A tryptophan sits in a loop at one edge of our site, and next to it runs a stretch of strands rich in leucine and valine. The protein carrying it is a peptidase S24/S26A/S26B/S26C domain-containing protein from Serinicoccus.

Here is that target: MPRSRNTQRRLGLARVSGSSMSPTLEAGDTLVVLHGGRPRVGAVVVVRLPADAGGTARPVAVKRLASVRPDGALWVRSDGTGTDSRQLGHLAPGALVAVALLRLPRWRPMRPPRVLRRAAQP

And here is the starting minibinder, 89 residues long: MKFSAKYIKELLKKISDSKEGRKELEKILLELVIKAQKLRAEVARLEEEGKEEEAKKAYEEGLEVAQGVVLVIKRLEKNNGIEDEVNAQ

A model of the two together, with the target as the first chain:
């Protein structure tokens, strides 16, 4: 466990657009995010999605971390309806940008919906 | 309530833009985030125990602390305060 990762970690703010994390996140929500953090499965994460078929970079996205392969590849899910690993496949380990720690003004826990909790367990 | 948003605004006026001031801001930020997370857990526990009035008070305190977090982050970013937009599509 590197103690030095604390020197690389930085808090920041992110603004949510879109609805694929509804009802956990709604458009206009502000997130306090931690860059350099290591998320647990079930965490809300900010990730870079792969470029589309035309090579156009996609904006950073907010998703739920559903699982991590032994090689570090990420499986992410929308809490609501939206594009996630079911369409995109696993994301590279380097796709992780940040971990969402707090949602404002509604800072209660960002728990996954019941259906995702079942899917993430097996 | 030591970490009200008003208190944090006043505290921020006293902290310089020096290297030492930036370290102080980062320390305050970490303390605020930890406090917000502890209060969030406390709210959940109090609600589970049926202590609704205590849970409501803890929630209100946590909301003030979370607002303080935003203020400190914005100060650290020095009017780069446009948040990164994240897409939930």

All the structures and binding verdicts you will meet were computed, and none was measured. At the start, the binder's helices 2 and 3 lay against the target around W107, L102 and L13, while its tail paired with the target as a strand. Each variant made swaps in the best binder so far, which I'll call the template.

## Variant 1

We began with L63E+E85T. L63, in helix 3, grazed the target's P105 and W107, while E85, in the loop before the tail strand, hydrogen-bonded to the target's S17. Relative to the template, predicted binding persisted about unchanged, so neither swap was kept. E63 only brushed P105, and T85 only L13. New tail contacts with the target's R15 and A61 may have offset the losses.

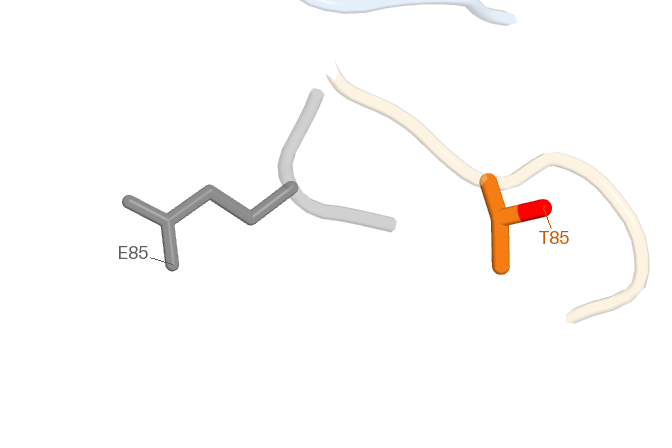
E85T, with the old binder laid onto the new pose and no target residue near enough to draw; close-ups show old side chains gray, new ones orange and target residues blue. Dashes in these pictures mark polar contacts in a single prediction; the discussion ignores those that don't recur across predictions.

## Variant 2

Next came A36I+R40Q+A88V. In helix 2, A36 touched the target's L102, and R40 lay along W107, R108 and P109, hydrogen-bonding to L101's backbone. In the tail, A88 bonded to the target's backbone around S17 to S20.

For this variant, predicted binding improved greatly, and it became the template. I36 reached both L102 and W107, Q40 hydrogen-bonded to W107's backbone, and V88 rested on G18 and S19. Fuller hydrophobic packing and less positive charge beside the target's R108 could both have helped, but the swaps came together and share the credit.

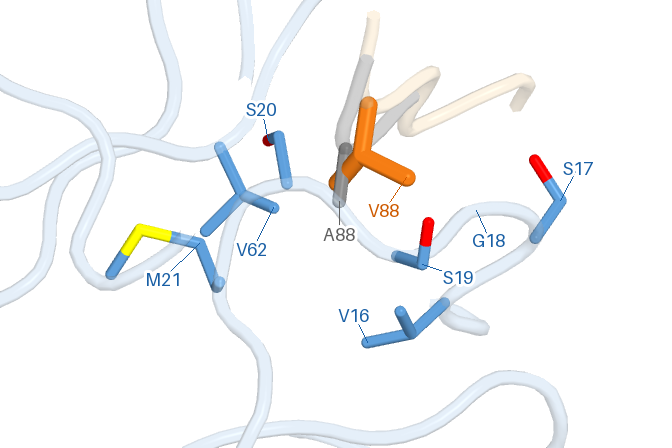
A88V beside target residues V16 to M21 and V62.

## Variant 3

V86L changed a tail residue that touched the target's V62 and hydrogen-bonded to S17. The predicted interaction was essentially preserved, and the template stayed. L86 met A14 and paired with R15's backbone, apparently trading one foothold for a comparable one.

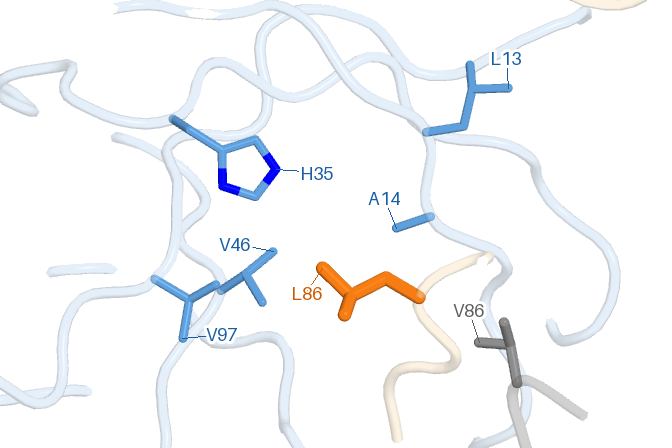
V86L, old binder laid onto the new pose, with target L13, A14, H35, V46 and V97.

## Variant 4

I36L altered the helix 2 residue lying against the target's L102 and W107. Basically, it pushed predicted binding downward, and was dropped. Leucine had the same partners, so contacts don't explain the loss. Perhaps isoleucine's branch near the backbone fitted the space better.

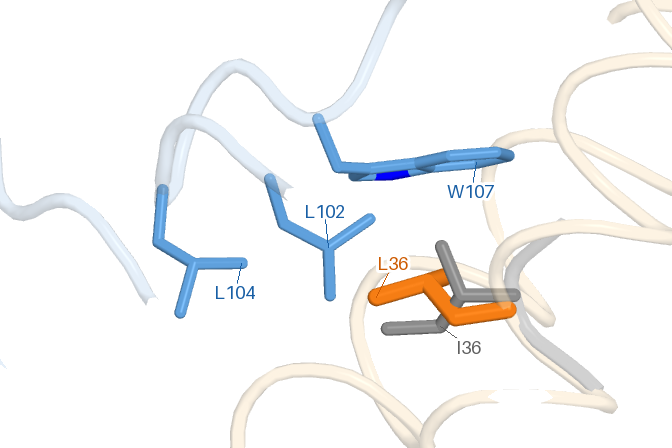
I36L with target L102, L104 and W107.

## Variant 5

I73F replaced a helix 3 residue that touched the target's L13. When it was modeled, the complex was stabilized, and F73 joined the template. The ring spread over L11, G12, L13 and V32. Glycine has no side chain, so G12 probably left room for a broad, flat group.

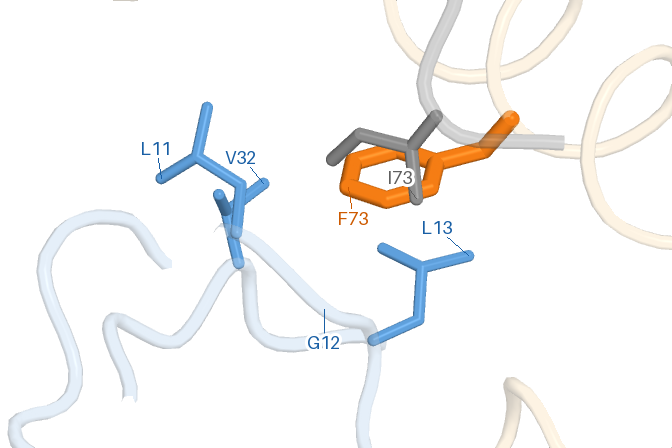
I73F with target L11, G12, L13 and V32.

## Variant 6

A66G removed a helix 3 methyl group that skimmed the target's L104 and P105. With it applied, predicted binding went up, and we kept it. G66 still only skimmed L104, while the binder's V88 picked up the target's A61. Glycine usually costs a helix stability, but here it may have let the helix settle closer.

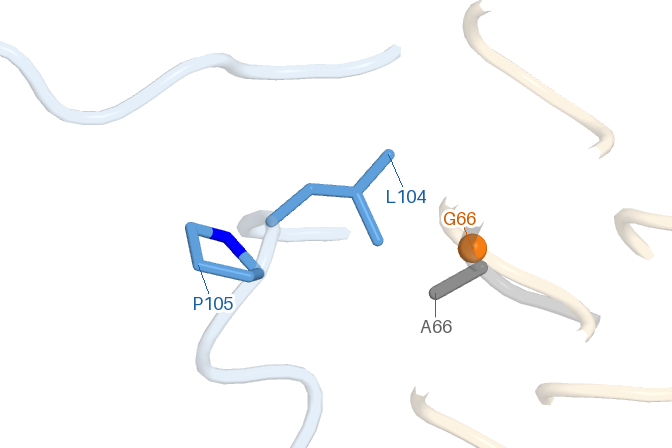
A66G with target L104 and P105.

## Variant 7

In V70L+V86L, the helix 3 valine had no steady partner, while the tail valine by now paired with the target's L13 and R15 backbone and touched V60. Against the template, predicted binding improved, and both swaps went forward.

L70 reached L13 and L104, and L86 kept the pairing and met A14. Since V86L alone had been neutral on an earlier template, the new hydrophobic reach at 70 was the likelier cause, though it was never tested alone.

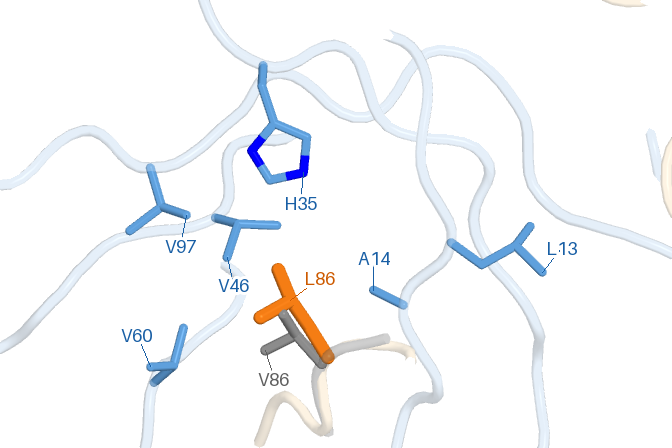
V86L with target L13, A14, H35, V46, V60 and V97.

## Variant 8

N87Q lengthened a tail residue in faint contact with the target's R15 and V60. For this variant, binding probably stayed level, so we kept the template. Q87 leaned on R15, but that extra contact evidently added little.

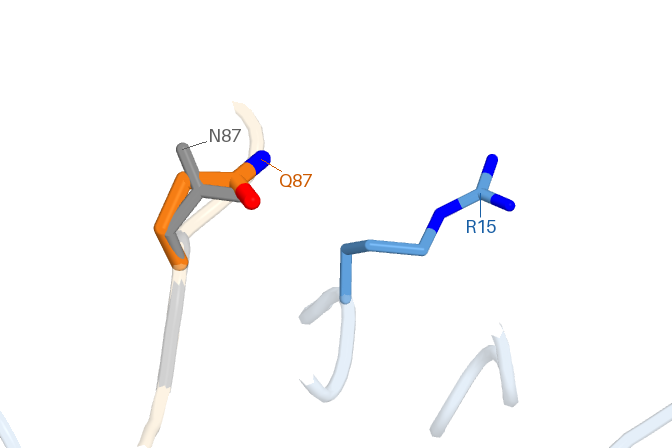
N87Q with target R15.

## Variant 9

Then came F73L+L86V+N87D. F73 covered the target's L11, G12, L13 and V32, L86 touched A14, and N87 brushed R15 and V60. The modeled interaction was weakened, and the swaps were discarded. L73 kept the same partners, V86 held its backbone bonds but lost A14, and D87 remained peripheral. Smaller side chains may have filled the interface less well, though no single swap can be blamed.

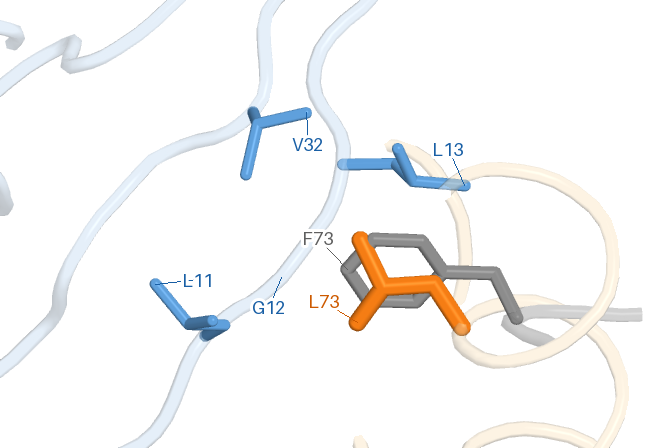
F73L with target L11, G12, L13 and V32.

## Variant 10

L86M changed the tail leucine resting on the target's A14. This moved predicted binding essentially nowhere, and leucine stayed. Methionine kept the backbone pairing and stretched on to V46 and V97. Its flexibility may have cost what the added burial earned.

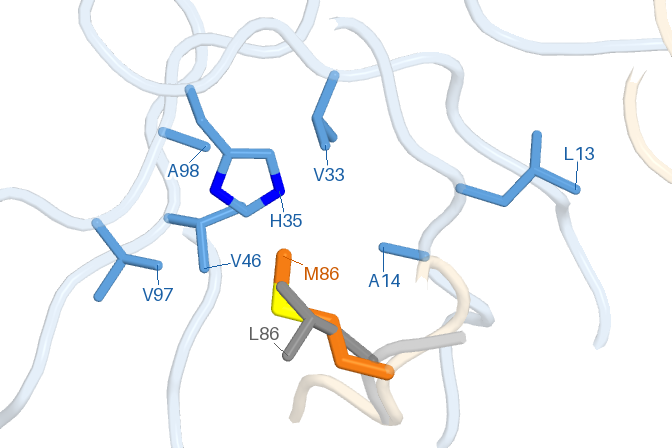
L86M with target L13, A14, V33, H35, V46, V97 and A98.

## Variant 11

A44I+F73Y+L86M combined three sites: A44 in helix 2 had no lasting contact, F73 covered the target's L11 to L13 and V32, and L86 touched A14. When it was modeled, the complex was destabilized, so the template stood.

I44 grazed P109 and R111, and M86 reached V46. Y73 hydrogen-bonded to L13's backbone but gave up L11 and V32. With L86M neutral alone, I suspect the hydroxyl drew the ring off its hydrophobic patch, although A44I may have contributed.

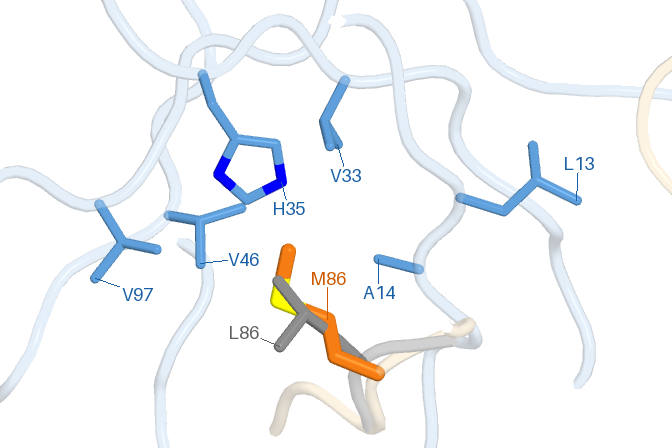
L86M with target L13, A14, V33, H35, V46 and V97.

## Variant 12

In Q37F+E85S, the helix 2 glutamine skimmed the target's L101 and L102, and the loop glutamate touched L13 and formed a salt bridge with R15. With both applied, predicted binding stayed flat, and neither was kept. F37 settled against both leucines, while S85 retained only L13. The changes might have cancelled, or each mattered little.

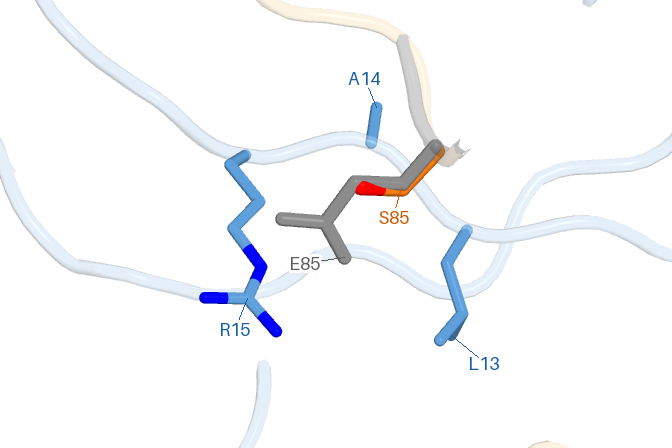
E85S with target L13, A14 and R15.

## Variant 13

L63E came alone this time, with the helix 3 leucine now lying against the target's W107. Compared with the template, predicted binding deteriorated, and leucine was retained. Glutamate hardly reached the ring, and a charge is a poor substitute for a hydrophobic partner. In variant 1 the leucine had only grazed W107, so there was probably less to lose.

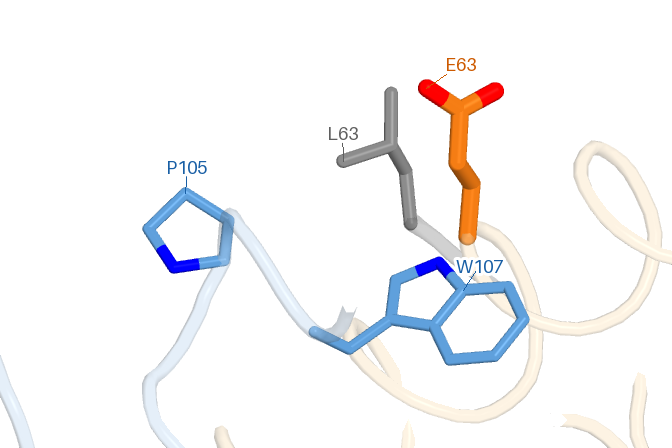
L63E with target P105 and W107.

## Variant 14

I36L+Q40F+V43E changed three helix 2 residues touching the target's W107, with Q40 also bonding to its backbone. For this variant, predicted binding deteriorated sharply, and it was rejected. The model could not place the binder reliably, so new contacts are unknown. I36L had already been unfavorable alone; removing a hydrogen bond donor and putting a charge beside the ring plausibly made matters worse.

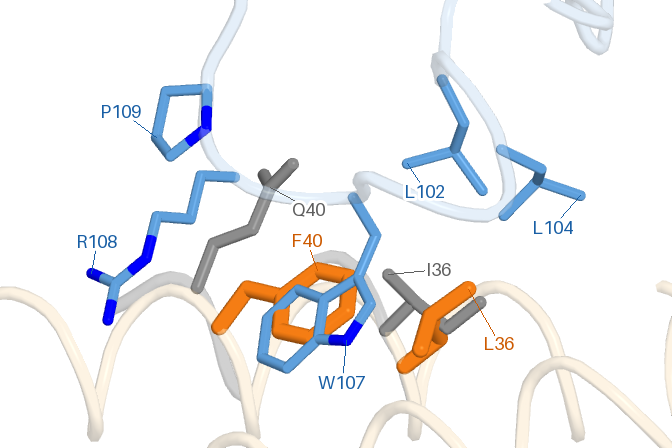
Q40F and I36L, laid onto the earlier design's pose, with target L102, L104, W107, R108 and P109.

## Variant 15

In L63E+L86I+N87D, the old residues touched the target's W107, touched A14, and brushed R15 and V60, respectively. The predicted interaction was weakened, and the template remained. I86 reproduced leucine's contacts, D87 stayed marginal, and E63 again fell away from W107. That last loss could suffice, as variant 13 suggested, and a new salt bridge from the binder's D84 to the target's R10 didn't compensate.

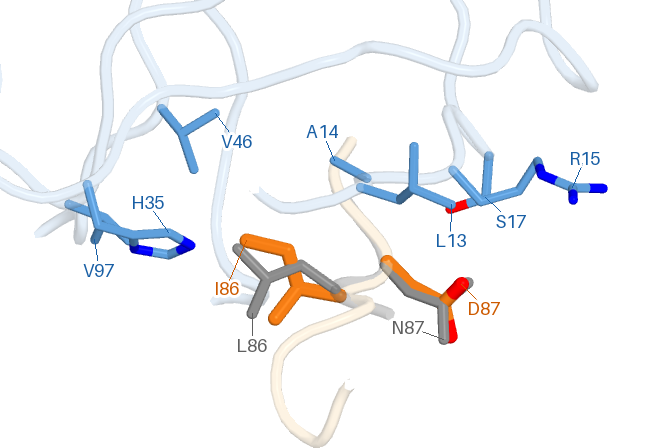
L86I and N87D with target L13, A14, R15, S17, H35, V46 and V97.

## Variant 16

Next was L30M+I36V+A58G. In helix 2, L30 skimmed the target's L11 and I36 lay against L102 and W107; in helix 3, A58 grazed W107. The trio pushed predicted binding steeply downward and was abandoned.

M30 engaged L11 and V36 kept its partners, but G58 had no stable contact. The binder's L39 and V43 also let go of W107, and Y59 lost its hydrogen bond there. Trimming two side chains near the tryptophan may have loosened the whole pocket.

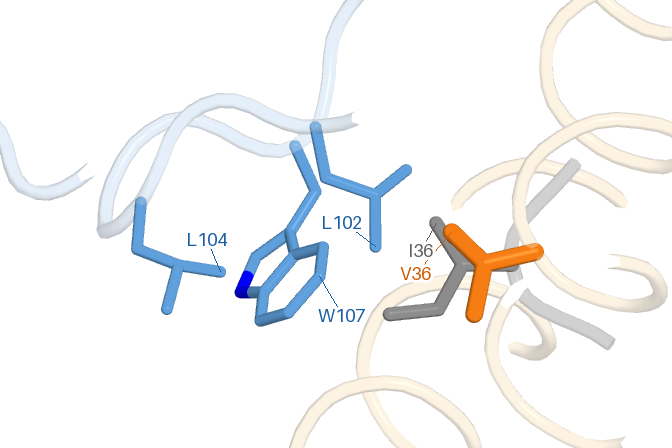
I36V with target L102, L104 and W107.

## Variant 17

V33H+A44S changed two helix 2 residues, the first touching the target's L102 and the second without a regular partner. When it was modeled, the complex was strongly destabilized, and we kept neither swap.

The binder shifted: H33 met L101, I36 left L102, L39 left W107, and Q40 lost its hydrogen bond. S44 still had no steady contact, so the larger, more polar histidine was the likelier culprit.

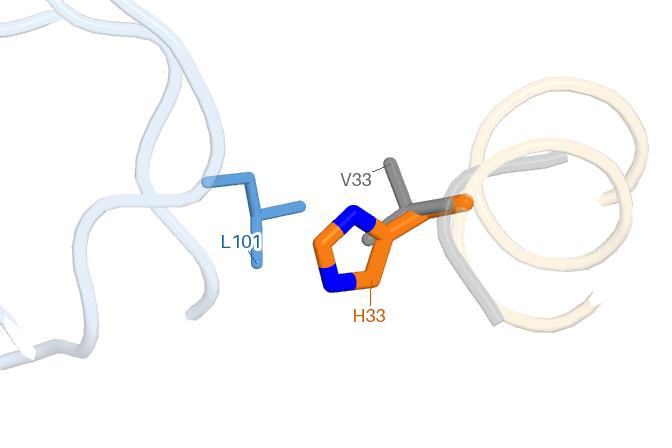
V33H, old binder laid onto the new pose, with target L101.

## Variant 18

E85A removed the loop glutamate that touched the target's L13 and formed a salt bridge with R15. With it applied, predicted binding stayed about flat, and the template was unchanged. Alanine kept L13, and the binder's E26 gained a salt bridge to the target's R10. As in variant 12, the R15 bridge seemed dispensable, perhaps because water competes well for surface charges.

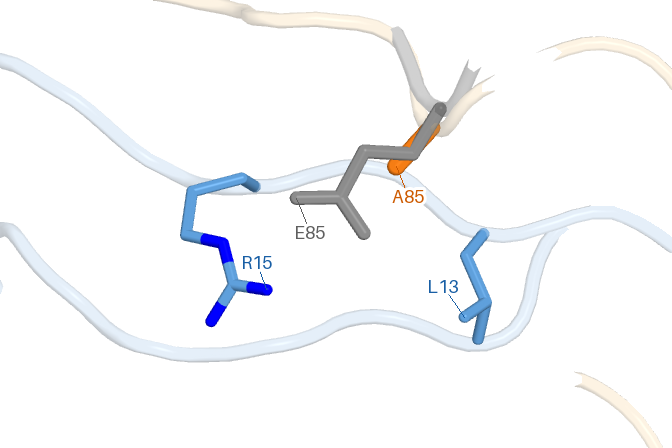
E85A with target L13 and R15.

## Variant 19

G66I enlarged the helix 3 glycine that skimmed the target's L104. Relative to the template, predicted binding deteriorated severely, and glycine stayed. I66 reached L104 and W107, but the binder's V43 and L63 lost the tryptophan, and Y59 lost its hydrogen bond to it. The bulk probably wedged the surfaces apart, consistent with glycine outdoing alanine here.

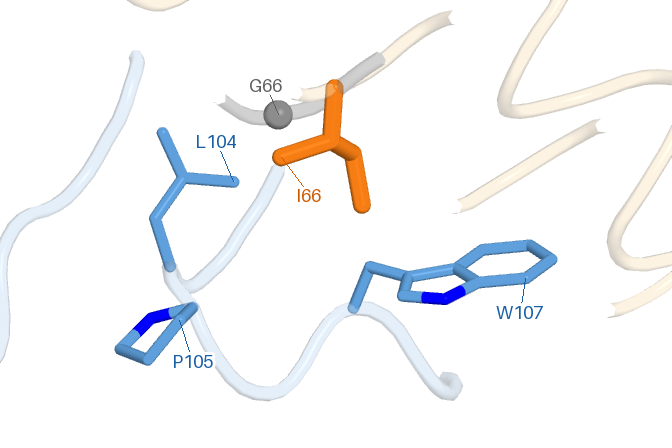
G66I with target L104, P105 and W107.

## What this target wants

The best design overall was variant 7, carrying A36I+R40Q+A66G+V70L+I73F+V86L+A88V. Its modeled interface was confident, and its predicted binding far exceeded that of the start.

Here is its sequence: MKFSAKYIKELLKKISDSKEGRKELEKILLELVIKIQKLQAEVARLEEEGKEEEAKKAYEEGLEVGQGVLLVFKRLEKNNGIEDELNVQ

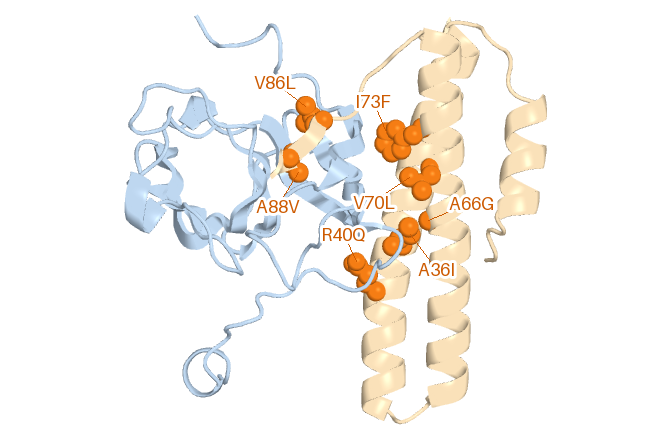
The whole final complex, target pale blue and binder pale orange, with side chains that differ from the start as orange spheres.

Above all, the predictions favored a snug pocket for the target's W107, lined by the binder's I36, L39, V43, Y59 and L63, with Q40 and Y59 hydrogen-bonding to the tryptophan's backbone. They preferred isoleucine to leucine at 36, and glycine at 66.

Over the target's strands, they favored hydrophobic side chains: V33 against L102, L70 across L13 and L104, and F73 over G12 and its neighbors. The binder's tail contributed backbone pairing, having slid along so that V88 occupied the spot V86 first held, among the target's A14, V16, V46, V60 and V62. Position 86 accepted valine, leucine or methionine, and 85 could do without its charge.

The predictions argued against charge at 63 and bulk at 66 and, less certainly because those swaps came in groups, against polar groups at 33, 43 and 73 or an aromatic ring at 40. An added contact was a poor bargain when it cost the binder its modeled hold on W107.